Mutations in a minibinder against AlkB

The target is the alpha-ketoglutarate-dependent dioxygenase AlkB from Larsenimonas.

Target sequence: MTSHRVLEDWPLWYLPDALDGTRAWQVFEELLALPLWEQPDITLFGKRHPIPRQQIWMGDPDAAYRYSNQQFIPVAWHPTVASLRDGMIQLARQLLPDAPAFNSVLLNHYENGQHRMGWHSDNEPELGSKPVIASLSLGATRDFRLRRADPACRTLTPSFNIPLEHGSVLLMGPGVQTDWQHSLPPRQRHQSPRINLTFRHVFR

Starting binder sequence: MEKFKKAIKEVAKRFGLEVEEDPEEESVVEVLPSGGSLAIIFIKDGKAEAYFERKDYENLEEINKAFEKAFEEVEKQ

Every structure and outcome here is a computed prediction, with no measurements behind it.

1. What happens with asparagine in place of the binder's Glu20 and arginine in place of its Glu61? The pair is predicted to be harmless but no gain, so the starting design remains the current lead. Asn20 gives up a hydrogen bond to target Trp119 and a salt bridge to target Arg147, though binder Glu18 picks up that arginine and may compensate. Arg61 rests against target Phe45, as the glutamate did.

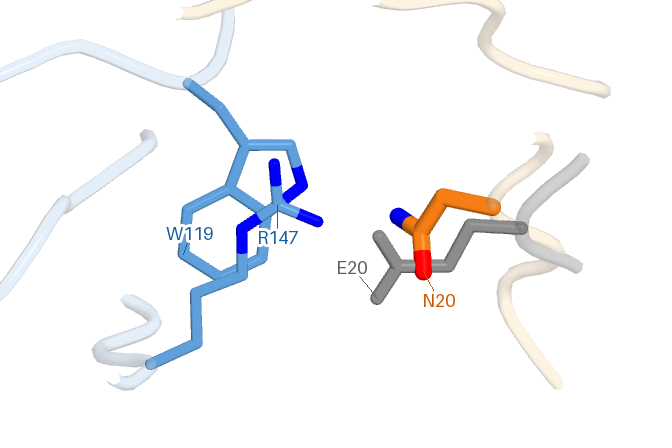
Asparagine in place of Glu20 near target Trp119 and Arg147, with the old side chain gray, the new one orange and target residues blue. Each close-up shows one of several predicted models, with close polar atoms joined by dashes; the text counts only contacts that most of the models share.

2. How does the binder fare with phenylalanine in place of Ile40, on its third strand? Predicted affinity rises, and this mutant becomes the current lead. The ring keeps the isoleucine's contacts with target Arg116 and Pro186 and also reaches Gly118. Glycine leaves the backbone exposed, and a broad, flat side chain probably covers it better.

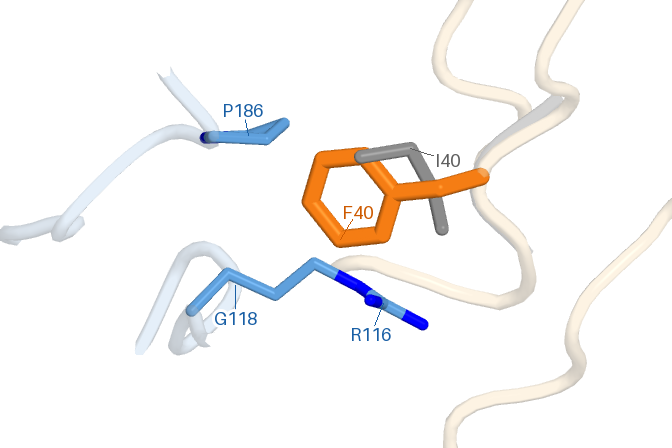
Phenylalanine in place of Ile40, with target Arg116, Gly118 and Pro186.

3. What does arginine in place of Glu53, in a binder loop, do? It is predicted to be severely damaging and is dropped. Glu53 forms a salt bridge with target Arg116, while the mutant has no reliably modelled binding position. The charge reversal probably turns attraction into repulsion.

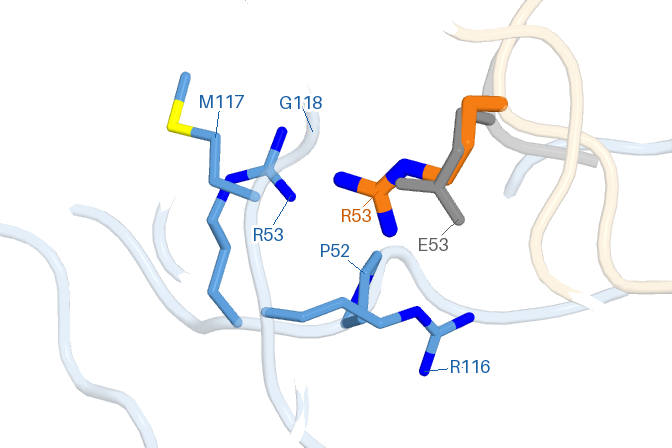
Arginine in place of Glu53, overlaid on the earlier design's pose near target Pro52, Arg53 and Arg116.

4. What of threonine in place of Glu30 and glutamine in place of Phe52, both on binder strands? The predicted effect is strongly negative, and neither is kept. In the current lead, Glu30 only grazes target Gly118 and Trp119, while Phe52 lies against target Phe45. Losing that aromatic contact is a plausible cause, but the mutant's placement is uncertain and either mutation could contribute.

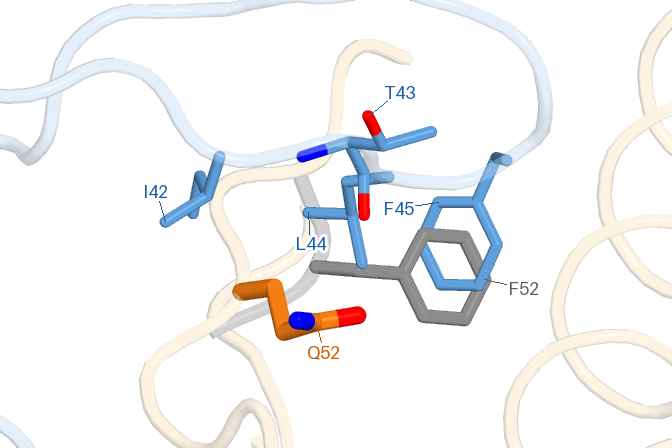
Glutamine in place of Phe52, with target Ile42, Thr43, Leu44 and Phe45.

5. What follows from arginine in place of binder Gly36 and threonine in place of Phe42? Predicted affinity falls, so the current lead stands. Gly36, in a loop, has little contact with the target, whereas Phe42, on the third strand, meets target Arg116, Pro186 and Gln188. Threonine may be too small for that surface, and the new arginine may repel target Arg147, but there is no dependable model of the complex to decide.

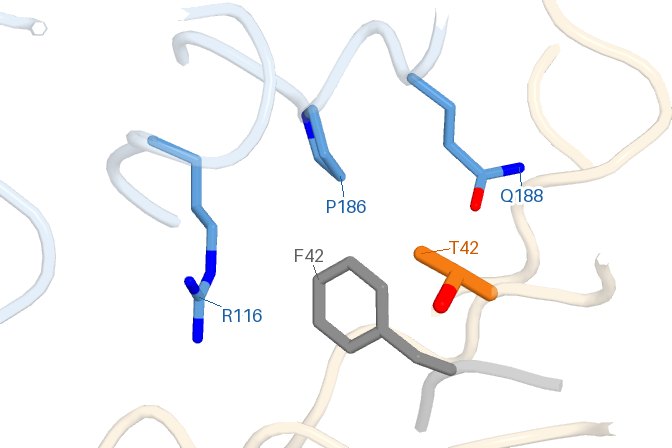
Threonine in place of Phe42, with target Arg116, Pro186 and Gln188.

6. How about asparagine in place of binder Val28 and phenylalanine in place of Arg54? Together they are expected to reduce affinity sharply and are discarded. Val28, on the second strand, sits against target Pro186 and Gln188, while the loop residue Arg54 just brushes target Leu44. A polar amide may suit the proline ring poorly, though the mutant cannot be placed with confidence.

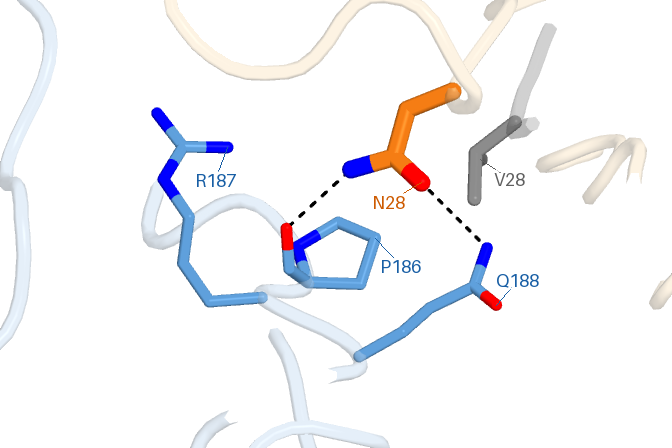
Asparagine in place of Val28, with target Pro186, Arg187 and Gln188.

7. What if the binder has valine in place of Phe40, tyrosine in place of Phe42 and valine in place of Leu60? The combination is predicted to be very harmful and is not kept. Both phenylalanines cover target Arg116 and Pro186, and Leu60, on the second helix, contacts target Phe45. Smaller valines could leave gaps at both patches, but no trustworthy complex emerges and no single mutation can be blamed.

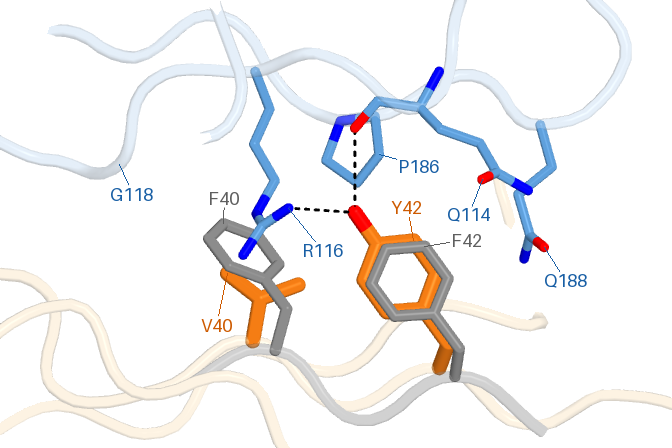
Tyrosine in place of Phe42 and valine in place of Phe40, near target Arg116, Gly118, Pro186 and Gln188.

8. What comes of histidine in place of Glu24 and arginine in place of Glu25, neighbours in a binder loop? The predicted effect is negative, and both glutamates stay. Glu24 leans on target Arg187, and Glu25 hydrogen-bonds to target Gln188, including its backbone. How the mutant would sit is unclear, but making this loop more positive probably disfavors its approach to Arg187.

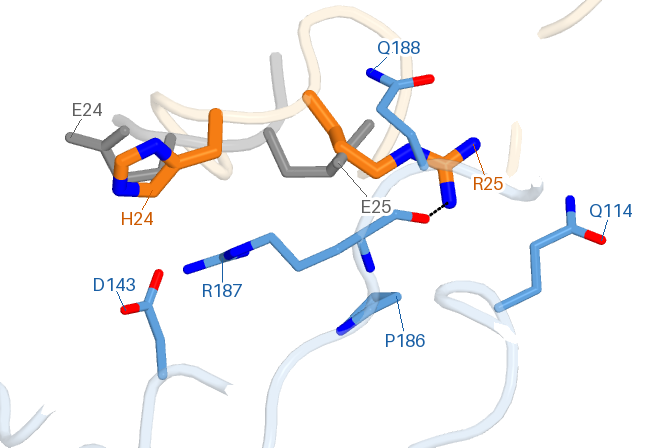
Arginine in place of Glu25 and histidine in place of Glu24, near target Pro186, Arg187 and Gln188.

9. What is the effect of tryptophan in place of binder Glu20 and histidine in place of Ser27? Predicted affinity rises greatly, making this mutant the current lead. On the first strand, Trp20 trades polar bonds to target Trp119 and Arg147 for packing against Trp119 and Arg145. Binder Glu18 gains salt bridges to target Arg147 and Arg154, and binder Glu30 bonds to the backbone of target Trp119. His27 loses the serine's hydrogen bond to target Gln188, so the large indole ring seems the likelier contributor, although it is not tested alone.

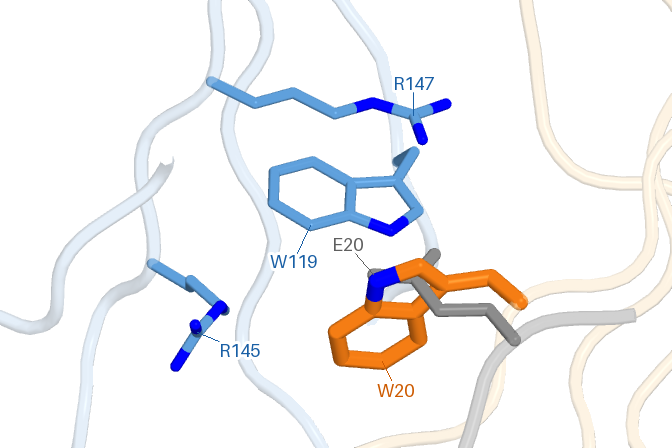
Tryptophan in place of Glu20, with target Trp119, Arg145 and Arg147.

10. Does aspartate in place of binder Glu24 make a difference? It is predicted to be tolerated, without clear benefit, and the current lead is unchanged. Where glutamate simply rests on target Arg187, the shorter acid forms salt bridges with target Arg145 and Arg187 and a hydrogen bond to Asn161. It also approaches target Asp143, whose like charge may cancel those gains.

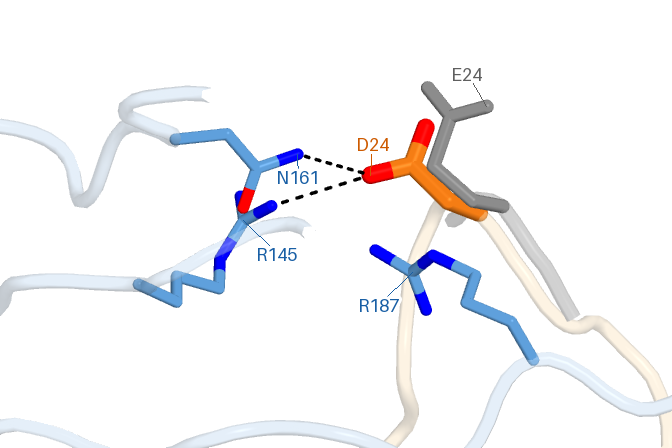
Aspartate in place of Glu24, with target Arg145, Asn161 and Arg187.

11. How do phenylalanine in place of Leu32 and valine in place of Tyr51, both on binder strands, perform? They are expected to reduce affinity and are set aside. Phe32 keeps the leucine's contact with target Trp119 and adds Arg147, while position 51 hardly meets the target either way. The binder loses the Glu18 salt bridge to target Arg147, a Glu25 hydrogen bond to target Gln188 and the Phe52 contact with target Leu44, which may outweigh the new contacts.

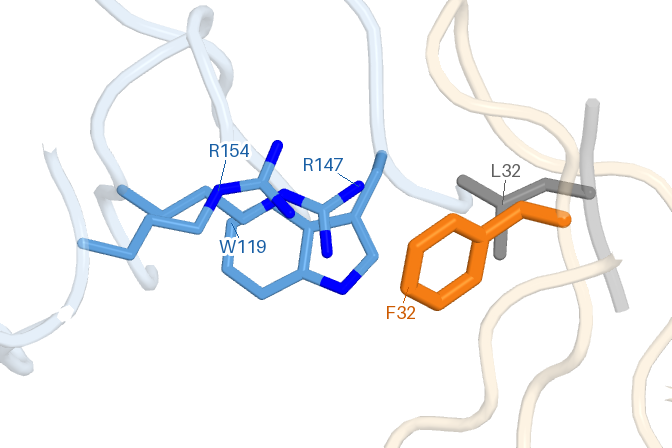
Phenylalanine in place of Leu32, with target Trp119, Arg147 and Arg154.

12. What results from serine in place of binder Phe52 and arginine in place of Glu61? Predicted affinity falls steeply, and the current lead holds. Ser52 still touches target Leu44 and adds a backbone hydrogen bond to His49, but Arg61 lacks the glutamate's contact with target Phe45. Since Arg61 is tolerated in mutant 1, suspicion falls more on the missing ring at this hydrophobic patch.

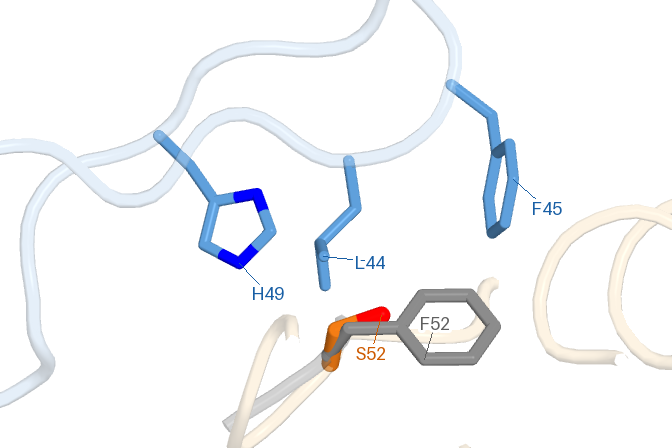
Serine in place of Phe52, with target Leu44, Phe45 and His49.

13. What about aspartate in place of binder Glu24, serine in place of Pro33 and tyrosine in place of Phe52? The set is predicted to be advantageous and becomes the current lead. Tyr52 spans target Leu44 and Phe45, where the preceding lead's phenylalanine meets only Leu44, and binder Tyr51 now lies against target His49. Asp24 repeats its contacts from mutant 10, and position 33 has no lasting target contact before or after. As Asp24 alone is neutral, tyrosine is a plausible source of the gain, though the mutations may act together.

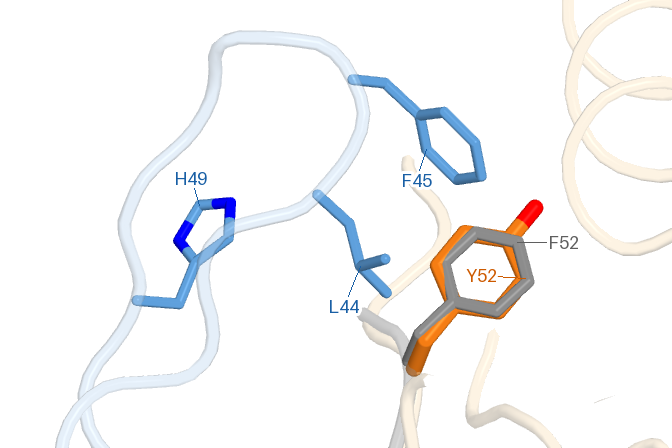
Tyrosine in place of Phe52, with target Leu44, Phe45 and His49.

14. What does histidine in place of Asn64, on the binder's second helix, bring? The predicted effect is neutral, and Asn64 is retained. Both side chains lie against target Phe45, suggesting that the imidazole adds little to what the amide supplies.

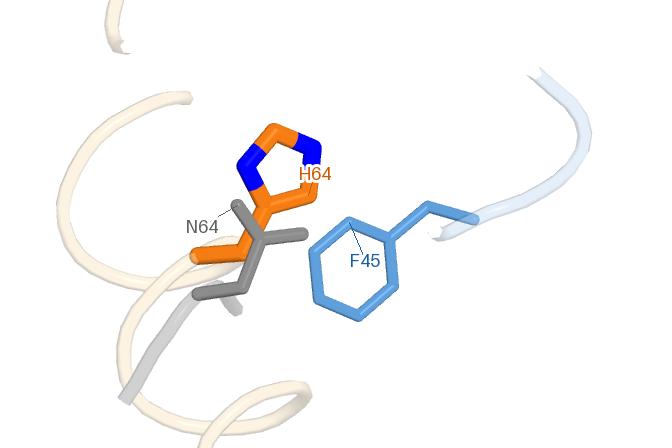
Histidine in place of Asn64, with target Phe45.

15. How does the binder respond to phenylalanine in place of both Tyr51 and Glu53, with tyrosine in place of Glu61? The mutations are predicted to be highly damaging and are rejected. Phe53 touches target Pro52 and Arg116 but cannot form the glutamate's salt bridge. Phe51 loosens contact with target His49, while Tyr61 stays on target Phe45. The lost salt bridge is the likeliest cause, in keeping with mutant 3.

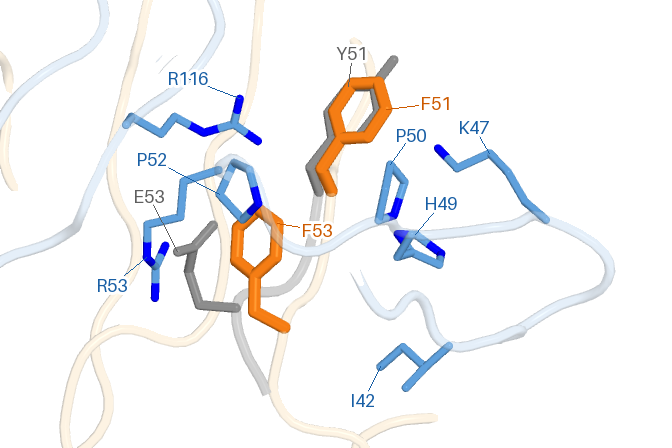
Phenylalanine in place of both Glu53 and Tyr51, near target Lys47, His49, Pro52 and Arg116.

The best design overall is mutant 13, whose predicted affinity is far above that of the start and whose interface is modelled with confidence. It carries Trp20, Asp24, His27, Ser33, Phe40 and Tyr52.

Final binder sequence: MEKFKKAIKEVAKRFGLEVWEDPDEEHVVEVLSSGGSLAFIFIKDGKAEAYYERKDYENLEEINKAFEKAFEEVEKQ

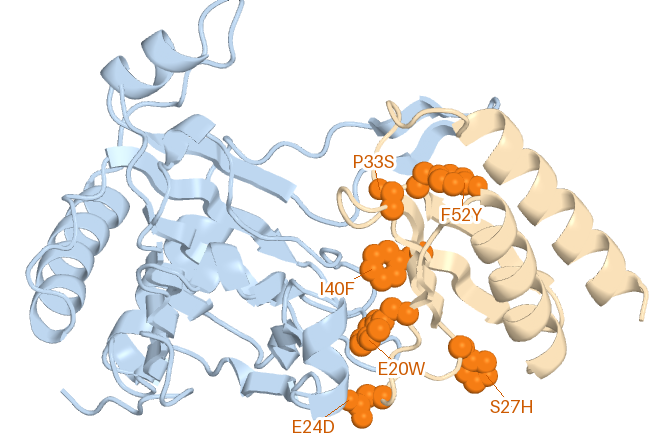
The whole final complex, with the target pale blue, the binder pale orange and side chains that differ from the start as orange spheres.

The predictions favor a binder that lays aromatic side chains on three target patches. Binder Trp20, alongside Leu32, covers target Trp119. Binder Phe40 and Phe42, with the nonpolar Val28, cover target Arg116, Gly118, Pro186 and Gln188. Binder Tyr52, with Leu60, covers target Leu44 and Phe45. Among these, only Phe40 has its predicted benefit isolated by a single mutation.

They also favor acids facing the target's arginines, above all binder Glu53 opposite target Arg116, with Glu18 near target Arg147 and Arg154 and the binder loop of Asp22, Asp24 and Glu25 near target Arg187. Binder position 64 accepts asparagine or histidine. The predictions argue against removing the acid at 53 and, on evidence from combined mutations, against making that loop positive or putting small or polar side chains in place of the binder's hydrophobic or aromatic ones at 28, 40, 42, 52 and 60.